# A minibinder against an LprI-like domain, one side chain at a time

A loop leucine sits in the middle of this binding site, where side chains from the binder's first and third helices meet it. It belongs to the target, a lysozyme inhibitor LprI-like N-terminal domain-containing protein from Pseudomonadota. The binder is a helical miniprotein of 67 residues. Every structure and binding outcome here is computed, not measured.

Target sequence: MLLLLSGIAPAASFSCSSASSPDEKAICADRELSEKDVRMATTYDMLRKVVLMGGRGALQDEQTAWLQKRRECGKNTVCLSHLYDDRINTLDSQYQHIVASLNR

Starting binder sequence: MSDLAQAFVLNDQFLEALEKGDAKKMAEIIEKAIELSKKVEDPLDLKKIQLNIQWLKKELAEWLKNN

In silico complex, binder last:
């Protein structure tokens, strides 16, 4: 059985050297999850820049609630993967809807 | 101009009024945002605009409390 030696943490949106919870450790140990985390965080940051000021608080609250759901996955990589996919799709859909509305 | 784009314009005008401490202008902008919301047909845009109106009201109320 080949053990993968990871001398460099994947590029997550958070510091993997400080990862302390089971979900963060699992994300940092899995390159696909780390890539999804970066994609989710990037999409979140883009969306924050295009919402109305009153929407920024709601978006932040949604993100905080989502992070709590992510913590509830623990180290379950299937749970984490589905959660990231759903969040990325939601954020991207909201972003695309705003761009479409502004162009109408 | 789209309804959402109009809401962004009102939001920018509100932020300018807030910086200047012009409470009367802030209230007028809130009234304009409420009028805009009455004609918005897209349910997602309406939800965003209504949420922003609640934010505008809270900001004016907070300004009045402190001034």
């Amino acid at each position: 059985m080949l053990l993968l030696l990871s001398g460099i943490a994947p590029a997550a949106s958070f510091s993997c050297s400080s990862a302390s919870s089971p979900d963060e450790k699992a994300i940092c140990a899995d390159r696909e999850l780390s890539e999804k985390d970066v994609r989710m965080a990037t999409t979140y940051d883009m969306l924050r820049k295009v919402v109305l000021m009153g929407g920024r608080g709601a978006l932040q609250d949604e993100q905080t609630a989502w992070l709590q759901k992510r913590r509830e996955c623990g180290k379950n990589t299937v749970c984490l993967s589905h959660l990231y996919d759903d969040r990325i799709n939601t954020l991207d859909s909201q972003y695309q809807h705003i761009v479409a509305s502004l162009n109408r | 101009m789209s309804d959402l784009a109009q809401a962004f314009v009102l939001n920018d005008q509100f932020l300018e009024a807030l910086e200047k401490g012009d409470a009367k202008k802030m209230a007028e902008i809130i009234e304009k945002a409420i009028e805009l919301s009455k004609k918005v047909e897209d349910p997602l845009d309406l939800k965003k605009i209504q949420l922003n109106i609640q934010w505008l009201k809270k900001e004016l109320a907070e300004w009045l409390k402190n001034n």

That leucine is target L52. Beside it, target M53 and G54 begin a helix, while another stretch of the target supplies H97, I98, S101, L102 and R104. Each design makes one change to the best design so far, which at first is the starting sequence.

## The rim around target L52

As a result of A7->K, in binder helix 1, much predicted affinity is lost. The alanine's methyl group rests against target L52, whereas the lysine version cannot be placed reliably on the target. A long, charged side chain probably finds neither room nor a polar partner there.

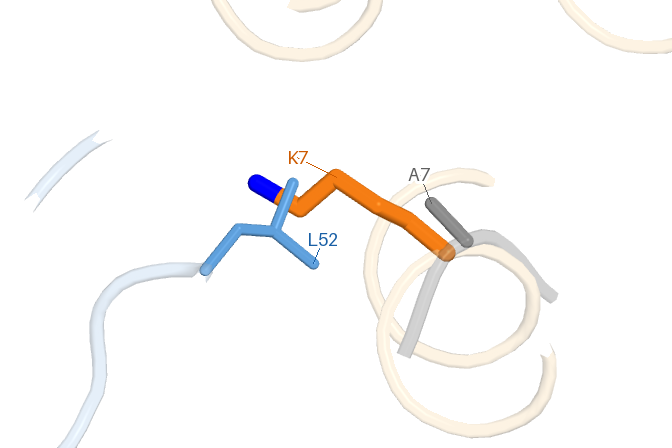
A7->K laid onto the earlier design's pose, with the old side chain in gray, the new one in orange and target L52 in blue. The close-ups each come from a single predicted structure, whose polar contacts are dashed; only those that persist from model to model count as bonds in the text.

With N52->Q, in binder helix 3, predicted binding suffers. The asparagine lies against target L52 and G54 and hydrogen-bonds to the G54 backbone. Glutamine carries the same amide one carbon farther out, which may spoil the fit in this setting, but the modelled complex is too uncertain to show it.

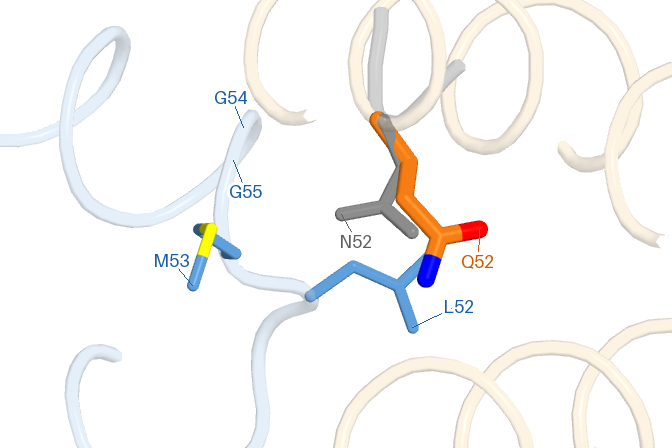
Binder N52->Q beside target L52, M53, G54 and G55.

## The binder's N-terminal stretch and the target's C-terminal end

Predicted affinity after D45->S stands far below that of the best design so far. From helix 3, the aspartate hydrogen-bonds to target S101 and forms a salt bridge with target R104. Serine is shorter and uncharged, so it cannot replace that ion pair, a likely reason why no dependable binding arrangement emerges.

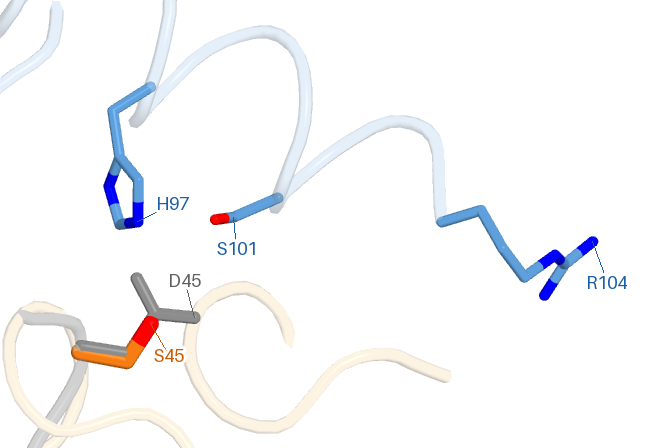
D45->S with target H97, S101 and R104.

The change L4->R costs a great deal of predicted affinity. This helix 1 leucine nestles among target L52, I98, S101 and L102, linking the two stretches of the site. The arginine version has no trustworthy placement, plausibly because its charge would have to shed water to enter a mostly nonpolar hollow.

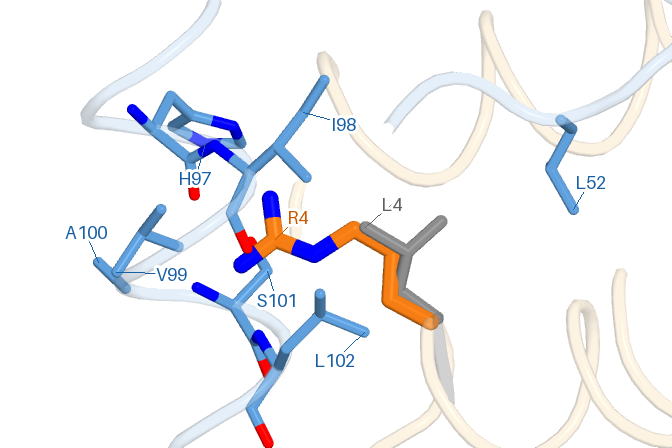
L4->R laid onto the earlier pose, with target L52 and H97 through L102.

For M1->I, modelled binding is essentially unaffected. The methionine at the binder's tip only grazes target R104, and isoleucine makes no lasting contact. There seems to be little at stake here, and M1 stays.

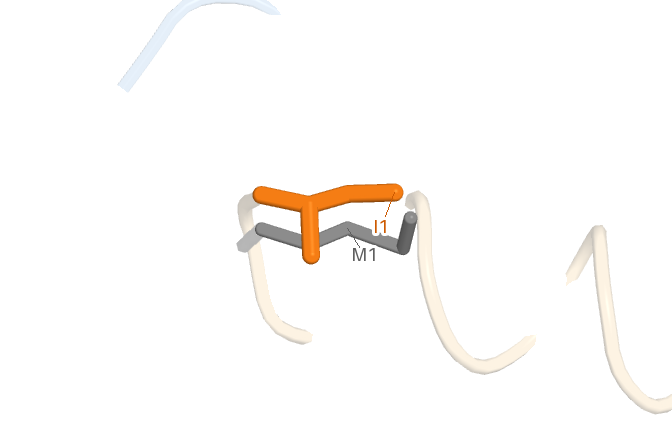
M1->I, with no target residue close enough to be drawn.

After N11->Y, expected affinity falls far below that of the best design so far. The helix 1 asparagine leans on target M53, and with tyrosine the complex is no longer predicted with confidence. Aromatic rings often pair well with methionine, but this one may be too bulky for the space.

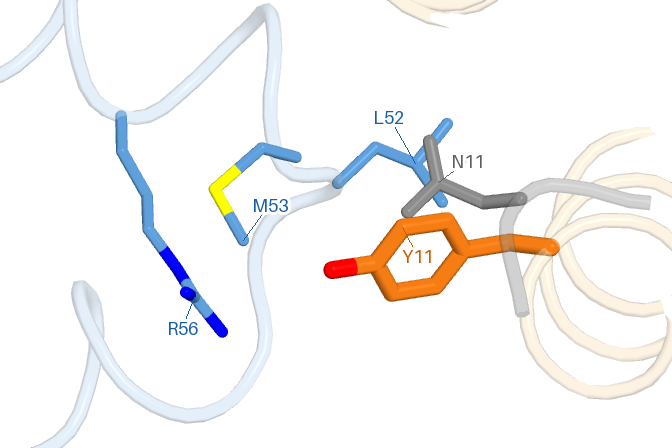
N11->Y near target L52, M53 and R56.

As a result of S2->Y, predicted affinity drops sharply. In the loop before helix 1, the serine hydrogen-bonds to the backbone of target S101. Tyrosine also has a hydroxyl, but holds it beyond a rigid ring, probably too far out to do the same job. No reliable complex is available to confirm this.

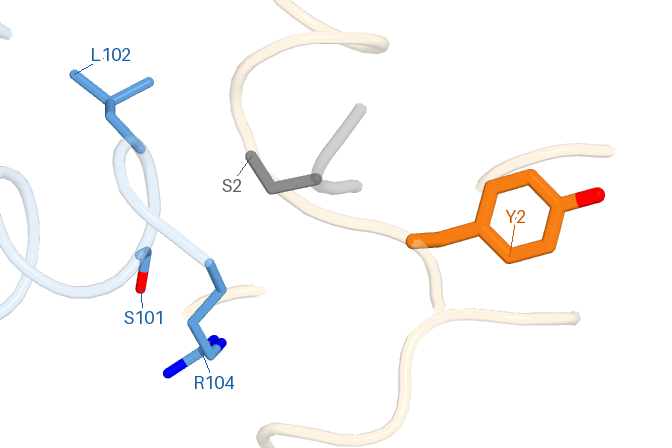
S2->Y laid onto the earlier pose, with target S101, L102 and R104.

With A5->K, computed binding is about the same. Either side chain at this helix 1 position just brushes target L102, and binder F8 loses its contact with target V50 at no evident cost. Unlike at position 7, a lysine here can presumably keep its charge in water. The change is not kept.

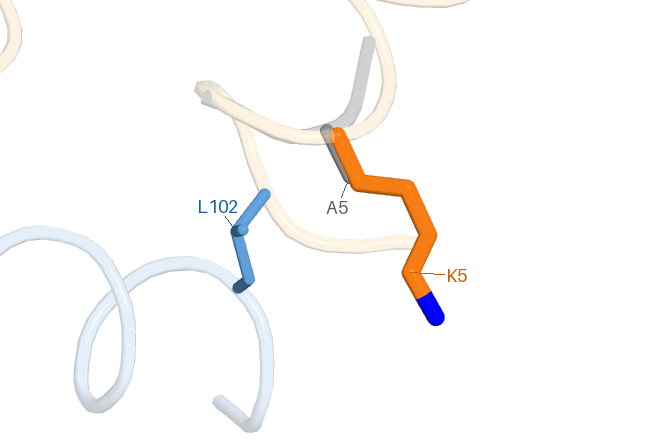
A5->K beside target L102.

## The middle of helix 3

Predicted affinity after K48->S stands far above that of the best design so far. The lysine hydrogen-bonds to target H97 and lies along target I98. Serine gives up both contacts and only skims target L52, while binder D45 gains a hydrogen bond to H97. One reading is that lysine crowds the interface and competes with D45 for the histidine, so a side chain can make contacts and still be a burden. S48 is carried forward.

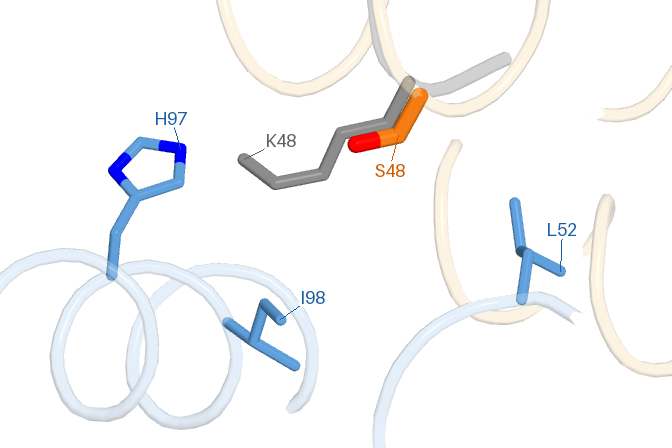
K48->S with target L52, H97 and I98.

Through L51->Q, predicted affinity is neither gained nor lost. In the S48 design, this helix 3 leucine has only glancing contact with target G54 and A58. Glutamine is similarly peripheral, though it also reaches target G55. Such light contact probably explains why polarity matters little, and L51 stays.

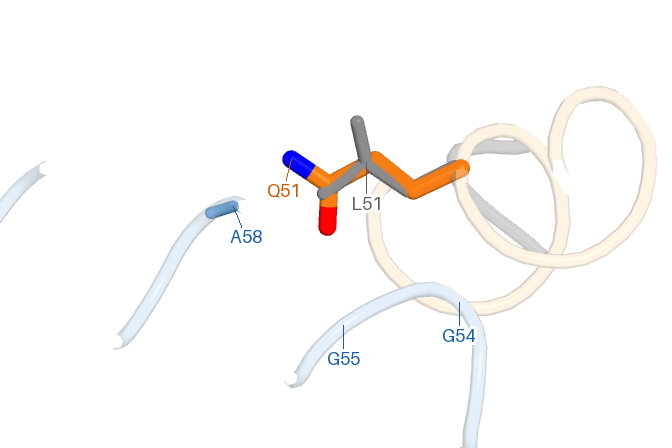
L51->Q near target G54, G55 and A58.

## Polar contacts at target M53, H97 and R104

With N11->Q, predicted binding improves. Asparagine rests against target M53, while glutamine also reaches target L52 and hydrogen-bonds to the M53 backbone. The extra carbon appears to bring the amide within reach of the main chain, outweighing the loss of close packing between binder N52 and target G54. Q11 joins S48 in the best design so far.

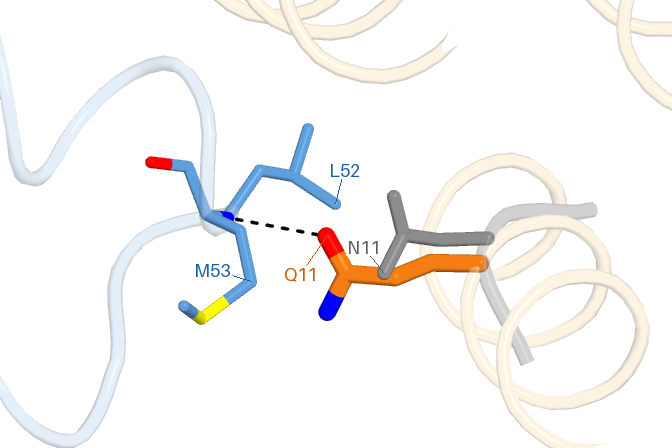
N11->Q with target L52 and M53.

Expected affinity after D42->G stands below that of the best design so far. From the loop before helix 3, the aspartate hydrogen-bonds to target H97 and pairs with the charge of target R104. Glycine holds no steady contact and may also loosen the loop. Along with D45->S, this suggests that the region around R104 favors acidic partners.

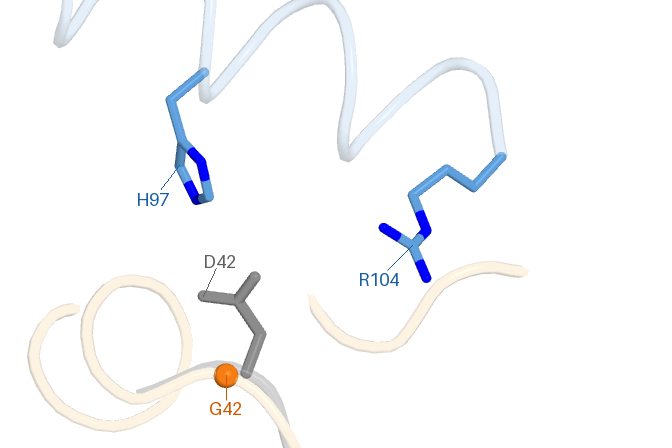
D42->G with target H97 and R104.

## The target-facing sides of helices 1 and 3

As a result of N52->L, modelled affinity neither rises nor falls appreciably. In the best design so far, binder N52 touches target L52 and hydrogen-bonds to the backbones of target M53 and G54. Leucine gives up those bonds but lies against target L52 and M53, while binder L51 settles onto G54. Nonpolar contact seems to repay the lost bonds, and the asparagine is retained.

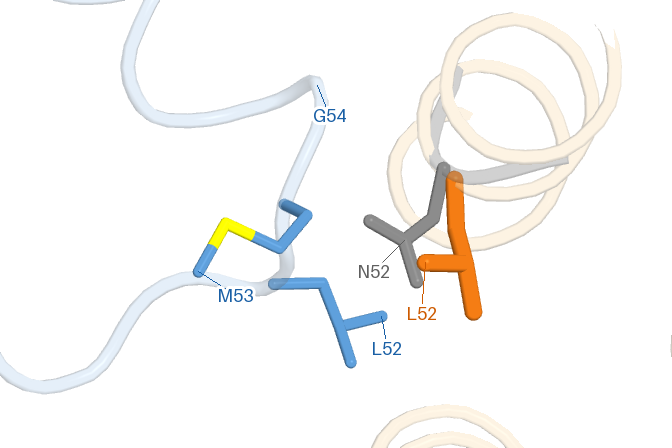
Binder N52->L beside target L52, M53 and G54.

For L44->I, predicted binding is little affected. Both isomers rest against target H97 from the start of helix 3, so the branching of the side chain seems unimportant. Binder F8 regains contact with target V50, and binder N52 sits closer against target G54, but neither brings a clear benefit. L44 stays.

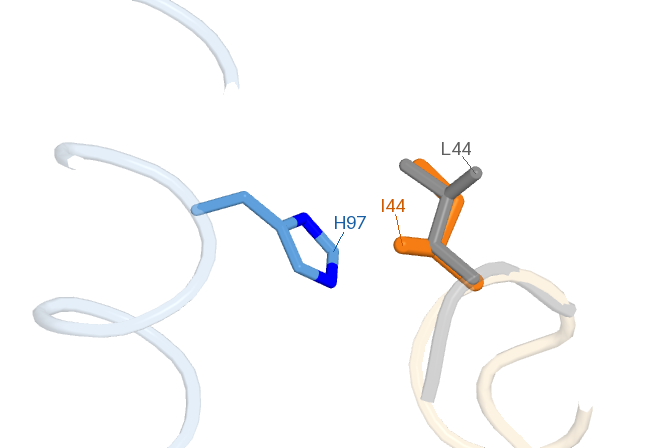
L44->I beside target H97.

After A7->L, computed affinity stands far below that of the best design so far. Leucine still touches target L52, as alanine does, but its neighbors pay. Binder Q11 loses contact with that same residue, and binder N52 loses its hydrogen bonds to the backbones of target M53 and G54. The larger side chain probably wedges the surfaces apart. Since lysine also fares badly here, size is the simplest shared explanation.

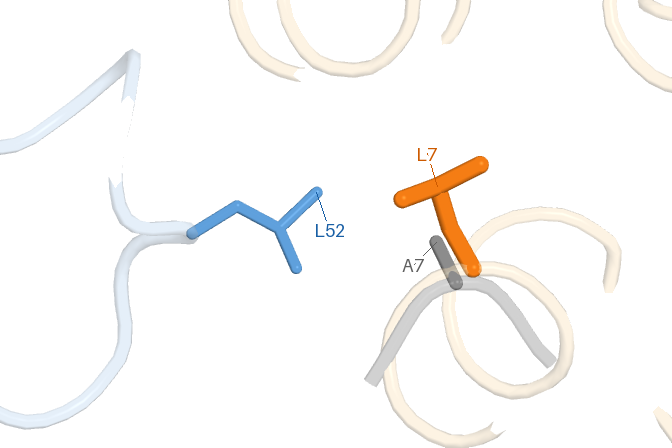
A7->L beside target L52.

The change Q11->L brings a large loss of predicted affinity. Leucine keeps glutamine's contacts with target L52 and M53, but its side chain cannot hydrogen-bond to the M53 backbone. Binder N52 also loses its bond to target G54, and closer contact between binder L51 and G54 does not compensate. Filling this space is apparently not enough without the amide.

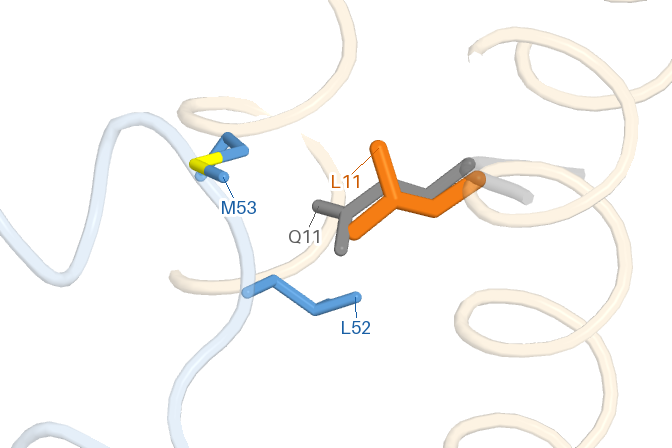
Q11->L with target L52 and M53.

With Q11->F, predicted binding suffers badly. The ring offers no substitute for glutamine's hydrogen bond to target M53, and the design finds no convincing position on the target. Taken together, the variants at position 11 point to a need for a slender polar side chain of sufficient reach.

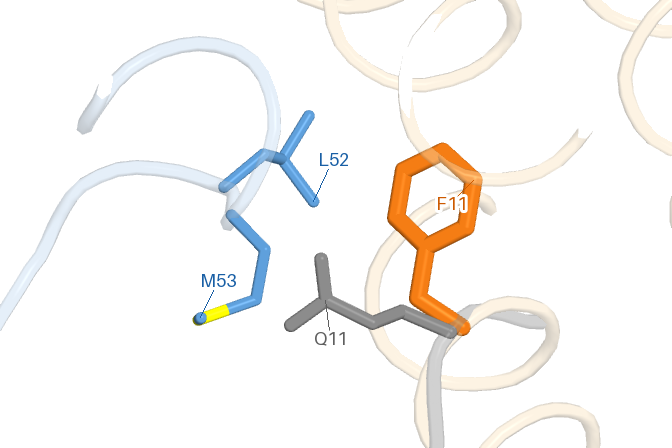
Q11->F laid onto the earlier pose, with target L52 and M53.

Modelled affinity after N52->F stands level with that of the best design so far. Like leucine, phenylalanine forgoes the backbone hydrogen bonds and lies against target L52 and M53, while binder L51 meets target G54. Binder position 52 seems to have room for a ring that position 11 cannot accept. The change is not carried forward.

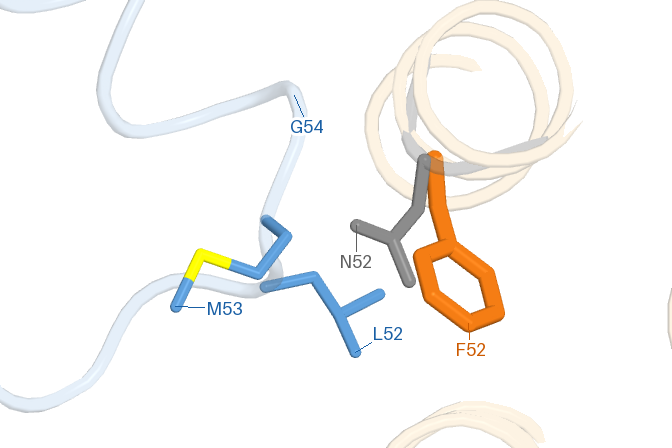
Binder N52->F beside target L52, M53 and G54.

As a result of N52->Q, now made alongside S48 and Q11, predicted affinity is neither gained nor lost. Glutamine keeps the contact with target L52 and drops the backbone bonds, perhaps offset by binder L51 closing onto target G54. N52 stays. The same change is unfavorable in the starting design, so the improved interface may depend less on this position. A change has to be judged in the sequence around it.

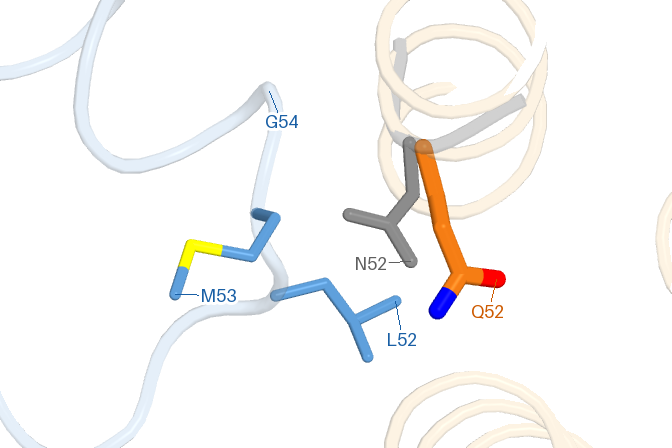
Binder N52->Q with target L52, M53 and G54.

## The whole interface

The best design overall carries N11->Q/K48->S. Its complex is modelled with confidence, and its predicted binding is far better than that of the start, with K48->S giving the larger step.

Final binder sequence: MSDLAQAFVLQDQFLEALEKGDAKKMAEIIEKAIELSKKVEDPLDLKSIQLNIQWLKKELAEWLKNN

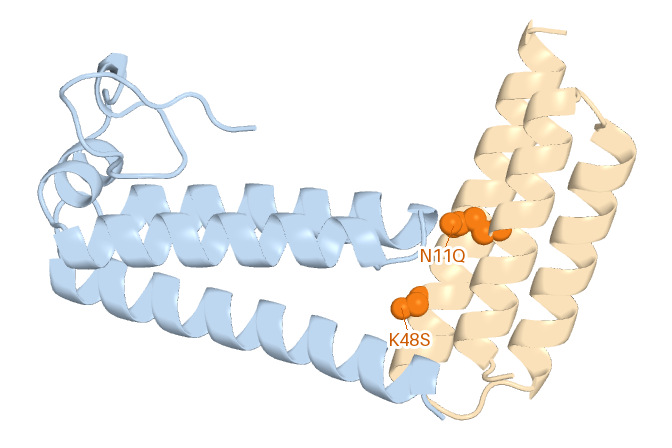
The whole final complex, with the target in pale blue, the binder in pale orange and the side chains changed by N11->Q/K48->S as orange spheres.

The predictions favor a close nonpolar fit around target L52. Binder L4 fills the hollow it forms with target I98 and L102, and position 7 does best as a small alanine. Binder F8 covers target V51, L52 and L102, and binder W55 lies over target M53 and G54, although no design tests either aromatic residue.

Around that center, they favor well-placed polar groups on the binder: serine at 2 for the backbone of target S101, glutamine at 11 for the backbone of target M53, and aspartates at 42 and 45 for target H97 and R104. A small serine is preferred at 48. Binder positions 1, 5, 44 and 51 tolerate the changes tried, as does 52 once S48 and Q11 are present.

The changes to avoid, by these predictions, are a charged arginine at 4, bulk at 2 or 7, a nonpolar or aromatic side chain at 11, a long lysine at 48, and removal of either aspartate facing target R104.